The target was an ApaG domain-containing protein: MQSSPSEELSGLVVRLDDLRYQYGGPNVPPETPHVFIYFLTIENKSDRAVKLLGRKWIIQNVNGETQVVEGDKIVGEEPALQPGERFSYNSFHIGSCDAQAWGSFHGRDEFGDKIHCLIPRFELNIPNNK

The starting nanobody, numbered sequentially rather than by an antibody scheme, was: QVQLVESGGALVQPGGSLRLSCAASGRIFRIGLSRWYRQAPGKEREWVAYIISNDNKILYEDSVKGRFTISRDDARNTVYLQMNSLKPEDTAVYYCAAMILTRRGVDFYWGQGTQVTVSS

The two are predicted to dock like this:
């Protein structure tokens, strides 16, 4: 059974509010010692209510390797956003080197139609790593 | 205040099974990365299993691979370690550690441990 394609919902927007770094040390796997903590806000500036059901992240390392991470829920939640509402959260990426991140959140509007919004590309740079 | 609490440690016969739980309490968004490690008397602490919430990546130490299963329940902020086919060498205090996401960001926490004893 094929599903209908998702459409980008105009007015459903994502912004990066803050990005922090810390070295993970023994608390993370040794091959990925760098912890990036990103703070995001998803704001519904559309005229439709939406429910966000999952995310897709694309991480492209400076060495050219690309990871795709898909999953249900956003930090364990399925945010339901009326027009004008927003959802802010933080999460993390552990990595081995400098990278870029982007992706999307997806879900459904109040009519049951599949929708998504794009996560703007941002840099994951290890401080003082030239 | 965020806390991690382990439970489920017990005395069990060789070949038996136990399920350990590690529950996070306090004001948290989620457990981001969690691990189990263990320390037997007179030995150094060793890692047992990791689970990373973002992509459900799971890693096991070789000696437990195929016998132990790590899993998580985000709704209960709990991580589990299912231990099957237990051997006397598995006798140790088992500790949970986690990277936990809160309103302030990310920090690392450790539990106090739960004793697992495997003997006939």
């Amino acid at each position: 059974m094929q599903s209908s394609p998702s459409e980008e919902l105009s007015g459903l927007v994502v912004r990066l509010d803050d990005l922090r770094y810390q070295y993970g040390g023994p608390n993370v796997p040794p091959e990925t010692p760098h912890v990036f903590i990103y703070f995001l806000t998803i704001e519904n500036k559309s005229d439709r209510a939406v429910k966000l059901l999952g995310r897709k992240w694309i991480i492209q390392n400076v060495n050219g390797e690309t990871q795709v991470v898909e999953g249900d829920k956003i930090v364990g939640e399925e945010p339901a956003l009326q027009p004008g509402e927003r959802f802010s959260y933080n999460s993390f990426h552990i990595g081995s080197c400098d990278a870029q991140a982007w992706g999307s959140f997806h879900g459904r509007d109040e009519f049951g139609d599949k929708i998504h919004c794009l996560i703007p590309r941002f840099e994951l740079n290890i401080p003082n790593n030239k | 205040q965020v806390q991690l609490v382990e439970s489920g440690g017990a005395l069990v016969q060789p070949g038996g099974s136990l399920r350990l739980s590690c529950a996070a309490s306090g004001r948290i968004f989620r457990i981001g990365l969690s691990r189990w490690y263990r320390q037997a008397p007179g030995k150094e602490r060793e890692w047992v299993a990791y689970i990373i919430s973002n992509d459900n990546k799971i890693l096991y130490e070789d000696s437990v691979k195929g016998r132990f299963t790590i899993s998580r329940d985000d709704a209960r902020n709990t991580v589990y370690l299912q231990m099957n086919s237990l051997k006397p060498e598995d006798t140790a205090v088992y500790y949970c550690a986690a990277m936990i996401l809160t309103r302030r960001g990310v920090d690392f926490y450790w539990g106090q441990g739960t004793q697992v004893t495997v003997s006939s």

All structures and binding outcomes described here were computed, not measured.

## Phenylalanine 29 to serine

Relative to the starting design, changing phenylalanine 29 to serine was predicted to favor complex formation. In CDR1, Phe29 had only grazed the target's Val75, Tyr89 and Asn90, and serine made no lasting contact. Shedding a large, poorly buried hydrophobic ring may have helped. The edit was carried forward.

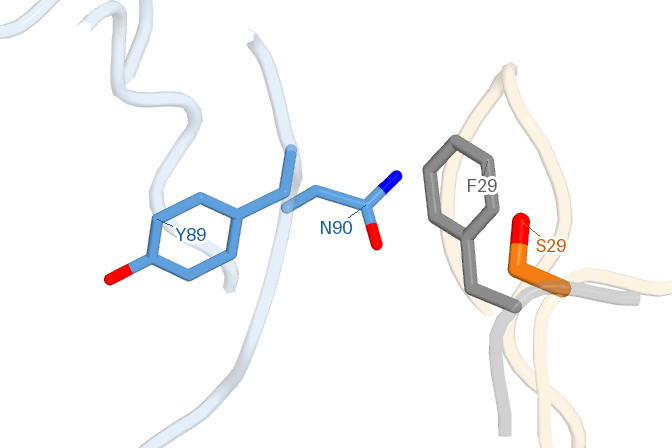
Phenylalanine 29 (old side chain, gray) to serine (new side chain, orange), with target Tyr89 and Asn90 (blue). These views use one predicted model apiece and draw its polar contacts as dashes; the description keeps to bonds found in a majority of the models.

## Phenylalanine 108 to serine

Phenylalanine 108 to serine amounted to a large downgrade in predicted binding from the best design so far. This CDR3 ring had lain against target Gln22 and the loop from Gly25 to Val28. Serine still met target Pro26 and hydrogen-bonded to Asn27, but apparently could not replace the broad aromatic surface. Phe108 stayed.

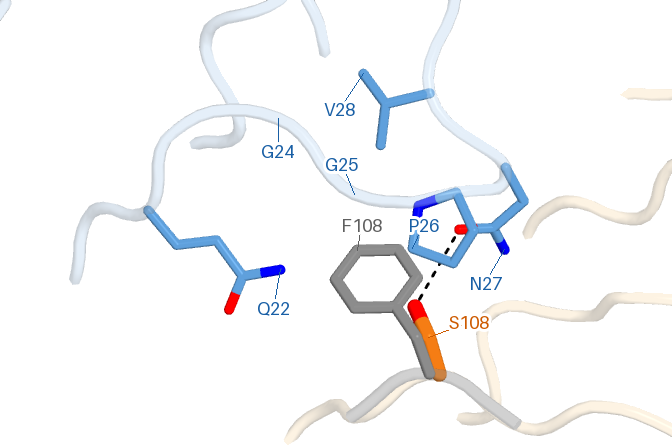
Phenylalanine 108 to serine, with target Gln22 and Gly24 through Val28.

## Tyrosine 50 to glycine

The tyrosine 50 to glycine mutant was expected to be much less able to bind, and was dropped. Tyr50 in CDR2 had rested on target Pro29, a favorable pairing of rings that glycine cannot offer. Binder Ile52 also left target Phe92, and new backbone hydrogen bonds to target Asn27 did not appear to compensate.

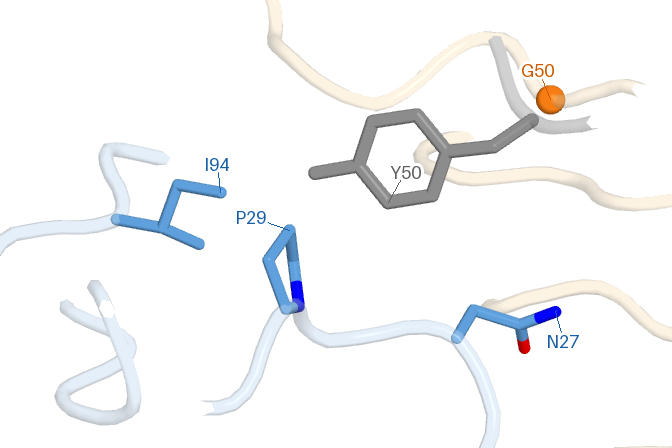
Tyrosine 50 to glycine, with target Asn27, Pro29 and Ile94.

## Positions 50, 97 and 101

Tyrosine 50 to alanine, alanine 97 to leucine and leucine 101 to aspartate were evaluated together, and the prediction was strongly unfavorable. Tyr50 had contacted target Pro29; in CDR3, the Ala97 backbone had bonded to target Asn27, and Leu101 had covered target Asn90, Ser91 and Phe92. The mutant could not be placed reliably on the target. Lost packing, crowding or a buried charge could each have contributed, and none of the edits was kept.

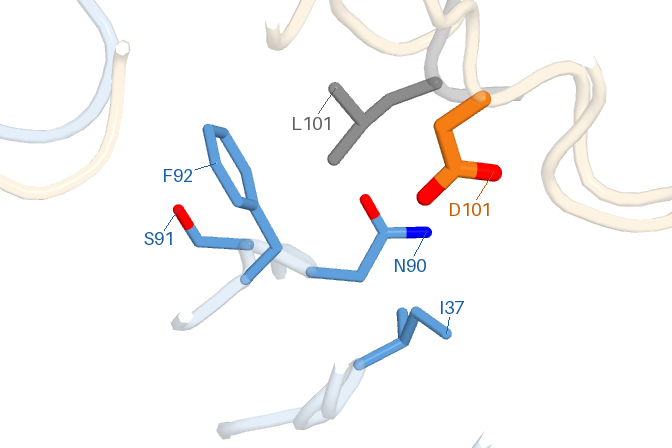
Leucine 101 to aspartate, overlaid on the earlier design's pose, with target Ile37, Asn90, Ser91 and Phe92.

## Glycine 32 to lysine

Relative to the best design so far, glycine 32 to lysine was predicted to disfavor complex formation strongly. Gly32 in CDR1 had sat just within reach of target Phe92, and the mutant gave no dependable binding geometry. There may have been no room for a long, charged side chain, and glycine was retained.

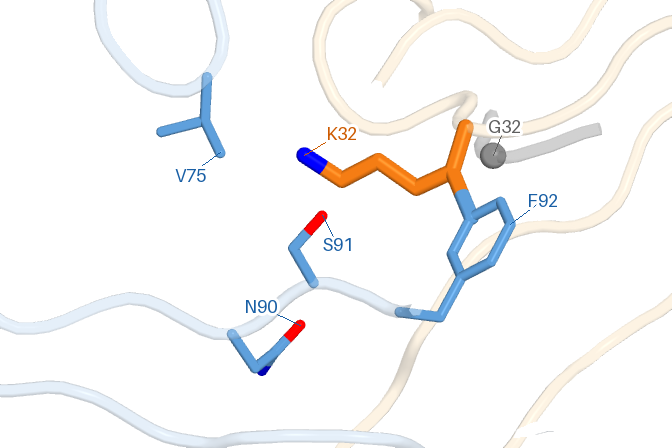
Glycine 32 to lysine, with target Val75, Asn90, Ser91 and Phe92.

## Arginine 103 to glycine

Arginine 103 to glycine counted as an upgrade to predicted binding and was carried forward. Either residue at this CDR3 position only brushed target Phe39 and Asn90. Elsewhere, binder Arg30 gained a hydrogen bond to target Asn90, and binder Leu59 and Met99 settled against target Pro29 and Val35, respectively, while binder Leu33 and Ala97 released target Asn27. Glycine's flexibility may have let the nanobody seat itself better.

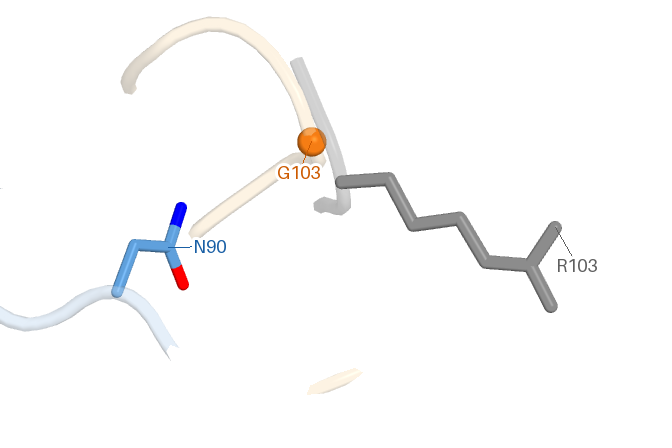
Arginine 103 to glycine, with target Asn90.

## Leucine 101 to isoleucine

The leucine 101 to isoleucine mutant was modelled as far less able to bind. Isoleucine kept leucine's contacts with target Asn90 and Phe92 but lost Ser91, and the newly gained contacts of binder Arg30, Leu59 and Met99 disappeared. Branching next to the backbone probably fitted this target strand poorly, despite similar hydrophobicity. Leucine stayed.

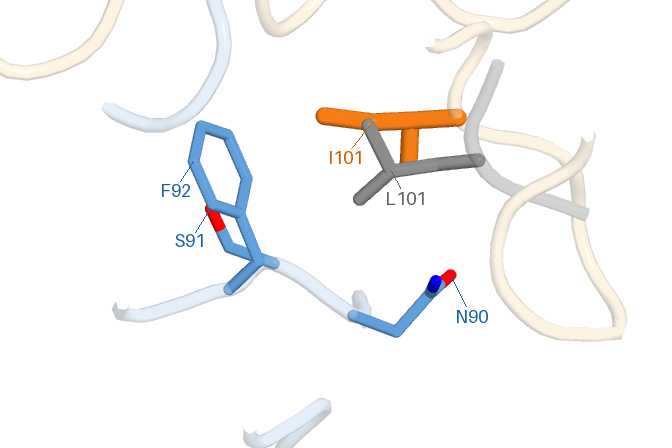
Leucine 101 to isoleucine, with target Asn90, Ser91 and Phe92.

## Positions 53, 56 and 104

Serine 53 to isoleucine and asparagine 56 to glycine in CDR2, with arginine 104 to tyrosine in CDR3, received a strongly unfavorable prediction and were set aside. Position 53 still skimmed target Phe92, and position 56 remained unengaged. Tyr104 kept the backbone hydrogen bond to target Arg20 and added packing against Arg20 and Phe39. However, binder Ile52 and Leu59 lost target Ile94 and Pro29, and binder Arg72 approached target Arg55. Lost packing and charge repulsion may have outweighed the gains, though no single edit could be blamed.

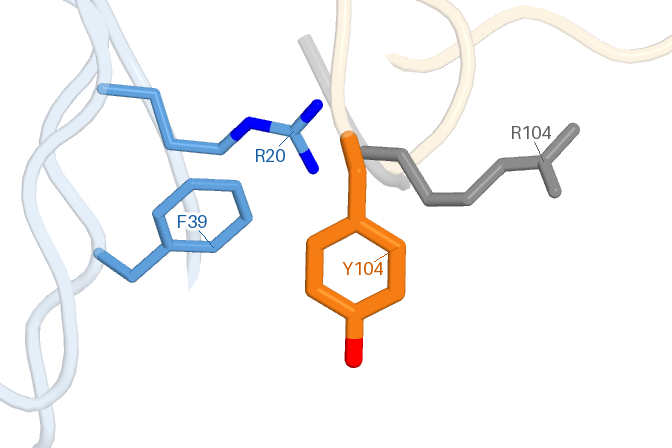
Arginine 104 to tyrosine, with target Arg20 and Phe39.

## Isoleucine 100 to valine

Against the best design so far, isoleucine 100 to valine was computed to disfavor complex formation, and was not kept. Neither side chain at this CDR3 position steadily touched the target. Binder Arg30, Leu33 and Leu59 lost contacts with target Asn90, Val28 and Pro29, respectively, suggesting an indirect effect through loop shape.

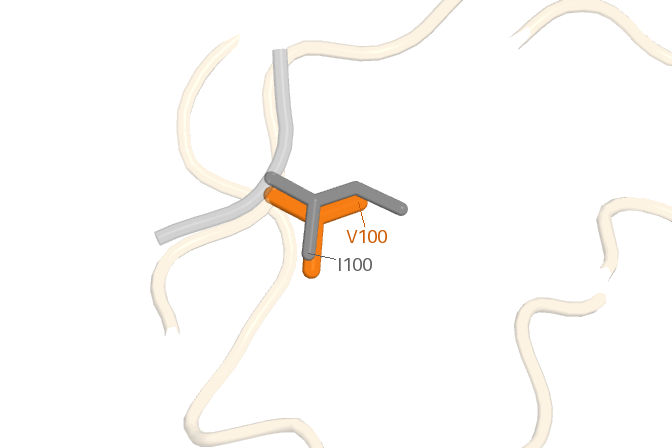
Isoleucine 100 to valine, with no target residue near enough to draw.

## Isoleucine 28 to valine

Isoleucine 28 to valine was a large downgrade in modelled binding and was discarded. This CDR1 position had no persistent target contact before or after. Binder Leu33 and Ala97 returned to target Asn27, while binder Arg30, Leu59 and Met99 lost their recent gains. The contacts did not explain why so small an edit cost so much.

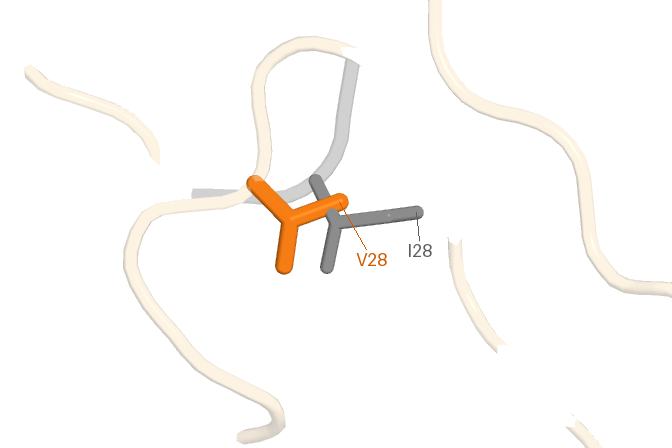
Isoleucine 28 to valine, with no target residue close enough to show.

## Methionine 99 to asparagine

The methionine 99 to asparagine mutant was predicted to be much less capable of binding. Met99 in CDR3 had nestled against target Val35 and Phe92, whereas asparagine yielded no trustworthy model of the complex. A short polar amide was presumably a poor match for this hydrophobic patch. Methionine was retained.

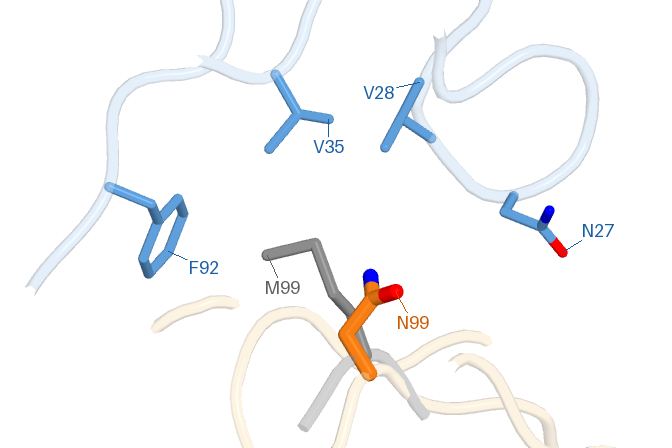
Methionine 99 to asparagine, overlaid on the earlier design's pose, with target Asn27, Val28, Val35 and Phe92.

## Valine 106 to asparagine

When valine 106 to asparagine was evaluated, the computed effect on binding was strongly unfavorable. Val106 in CDR3 had leaned on target Ile37 while its backbone bonded to target Gln22. The mutant's position on the target was uncertain, but a polar group facing Ile37 was a plausible cause. Valine stayed.

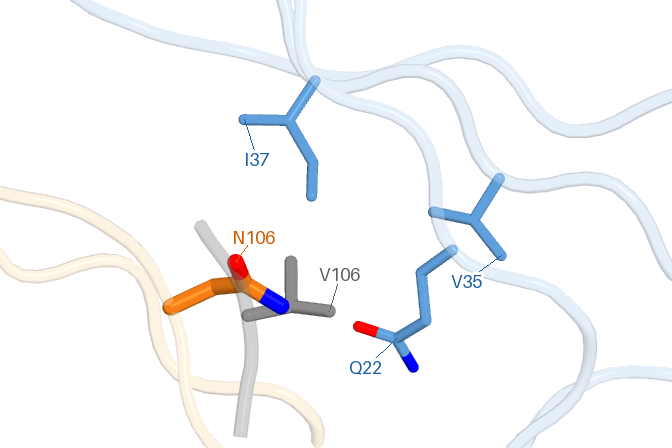
Valine 106 to asparagine, with target Gln22, Val35 and Ile37.

## Positions 102, 103 and 104

Relative to the best design so far, threonine 102 to isoleucine, glycine 103 to arginine and arginine 104 to glycine were together predicted to disfavor complex formation. Backbone hydrogen bonds from positions 102 and 104 to target Asn90 and Arg20 survived the new side chains. Binder Arg30 lost its bond to target Asn90, however, and binder Leu59 left target Pro29. The return of Arg103 may have contributed, and the set was dropped.

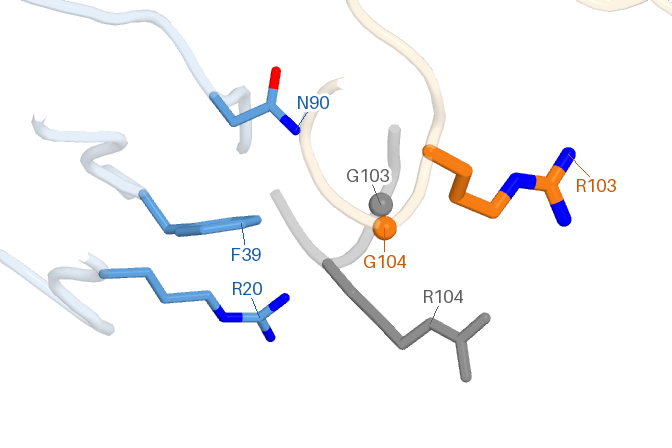
Arginine 104 to glycine and glycine 103 to arginine, with target Arg20, Phe39 and Asn90.

## Asparagine 54 to phenylalanine

Asparagine 54 to phenylalanine represented a steep downgrade in predicted binding. In CDR2, the Asn54 side chain had hydrogen-bonded to the backbone of target Phe92. Phenylalanine spread over target Trp57, Val69 and Phe92 but could not make that bond, and bonds from binder Arg30 and Val106 to target Asn90 and Gln22 also vanished. Extra hydrophobic contact seemed a poor trade for well-placed polar ones. Asn54 remained.

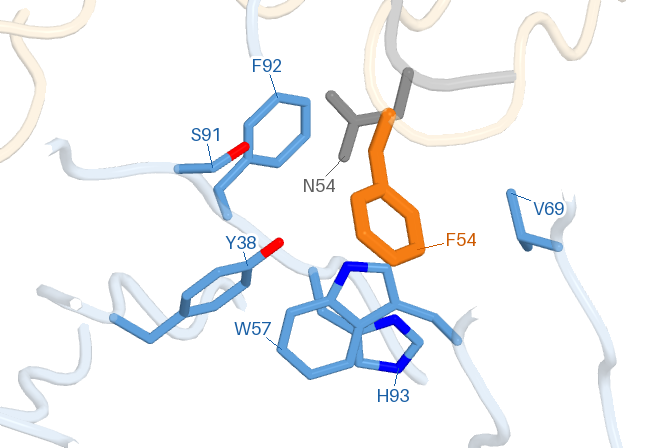
Asparagine 54 to phenylalanine, with target residues including Trp57, Val69 and Phe92.

## Phenylalanine 108 to serine, with Gly103

The phenylalanine 108 to serine mutant, now carrying Gly103, was expected to bind far less well than the best design so far. Phe108 had pressed against target Asn27, which serine scarcely reached, and binder Arg30, Leu59 and Met99 lost contacts too. The ring thus appeared to matter in both backgrounds, and it was kept.

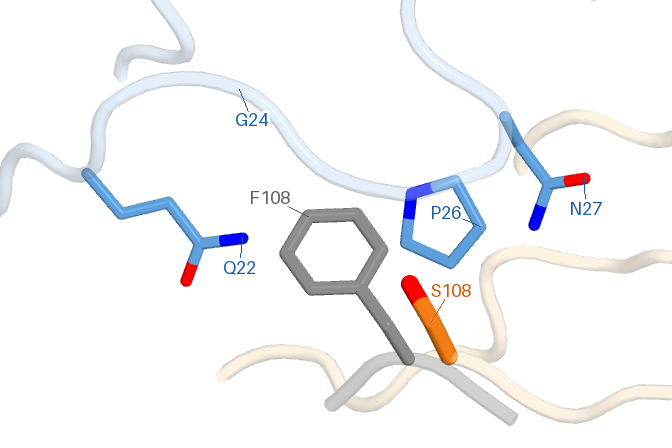
Phenylalanine 108 to serine, with target Gln22, Gly24, Pro26 and Asn27.

## Positions 55, 103 and 104

Aspartate 55 to threonine, glycine 103 to arginine and arginine 104 to tyrosine were assessed together, and the prediction was unfavorable. Thr55 in CDR2 met target Val69 more fully than aspartate had, while contacts at positions 103 and 104 were unchanged. Binder Arg30 and Leu59 again lost their holds on target Asn90 and Pro29, possibly outweighing that gain. The mutant was discarded.

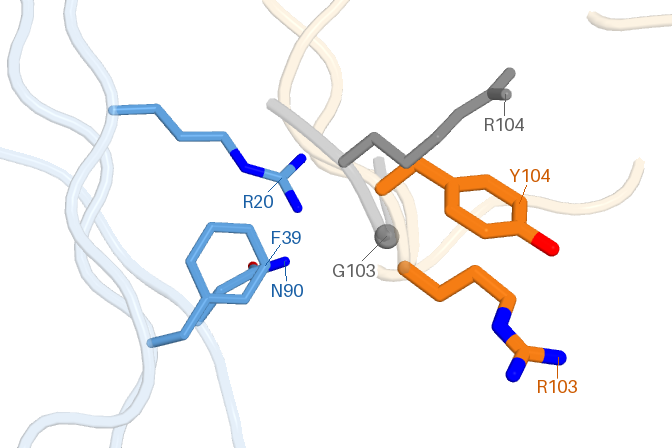
Arginine 104 to tyrosine and glycine 103 to arginine, with target Arg20, Phe39 and Asn90.

## Positions 56, 103 and 104

Compared with the best design so far, asparagine 56 to glycine, glycine 103 to arginine and arginine 104 to tyrosine were computed to disfavor complex formation, and were not adopted. Contacts at the edited positions did not change, but binder Arg30, Leu33 and Leu59 lost target Asn90, Val28 and Pro29. Every mutant restoring Arg103 had lost these Arg30 and Leu59 contacts, which suggested that Gly103 helped sustain them.

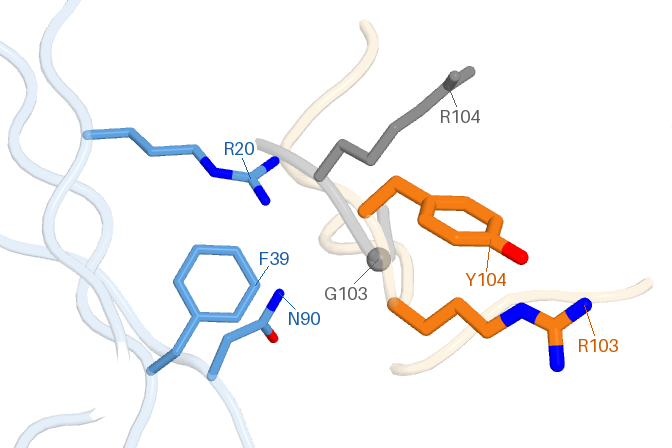
Arginine 104 to tyrosine and glycine 103 to arginine, beside target Arg20, Phe39 and Asn90.

## Positions 35, 56 and 104

Arginine 35 to leucine, asparagine 56 to glycine and arginine 104 to tyrosine together made an upgrade to predicted binding, and all were kept. Arg35 in CDR1 had hydrogen-bonded to the side chain and backbone of target Asn27, which leucine only grazed. Position 56 remained unengaged, Tyr104 preserved the backbone bond to target Arg20, and binder Asp55 gained a hydrogen bond to target Gln67. Burying Arg35's charge may have cost more than its bonds returned, but that edit was never tested alone.

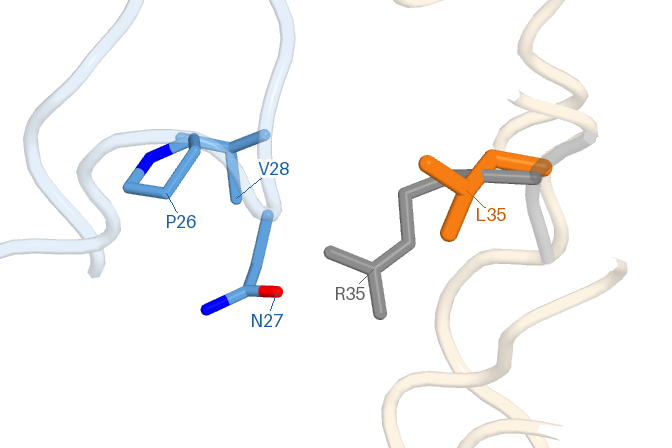
Arginine 35 to leucine, with target Pro26, Asn27 and Val28.

## The resulting design and the target's preferences

The best design overall carried Ser29, Leu35, Gly56, Gly103 and Tyr104. It had a confidently modelled interface and was predicted to bind far better than the starting nanobody.

Its sequence was: QVQLVESGGALVQPGGSLRLSCAASGRISRIGLSLWYRQAPGKEREWVAYIISNDGKILYEDSVKGRFTISRDDARNTVYLQMNSLKPEDTAVYYCAAMILTGYGVDFYWGQGTQVTVSS

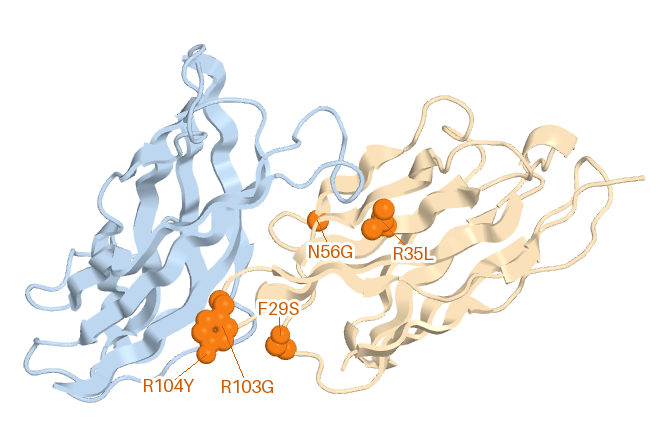
The final complex, with the target pale blue, the binder pale orange and side chains that differ from the start as orange spheres.

The predictions favored closely fitted hydrophobic side chains over the target's strands. Binder Ile52, Met99 and Leu101 gathered around target Phe92, and binder Val106 covered target Ile37. Against the target loop from Asn27 to Pro30, they favored the binder's aromatic Tyr50 and Phe108, accompanied by Trp47 and Leu59.

The favored polar contacts joined binder Asn54 to the backbone of target Phe92, and binder Arg30 to target Asn90. The binder's backbone at positions 102, 104 and 106 bonded to target Asn90, Arg20 and Gln22. Small residues were preferred at binder positions 29 and 103, where large ones had made little contact, and Arg35's hydrogen bonds were dispensable in the final combination.

The predictions argued against shrinking the binder's aromatics at 50 and 108, placing a polar amide at 99 or 106, or adding bulk at 32 or 54. Even conservative swaps at 28, 100 and 101 were disfavored, suggesting that side-chain shape mattered both at the interface and in the loops behind it.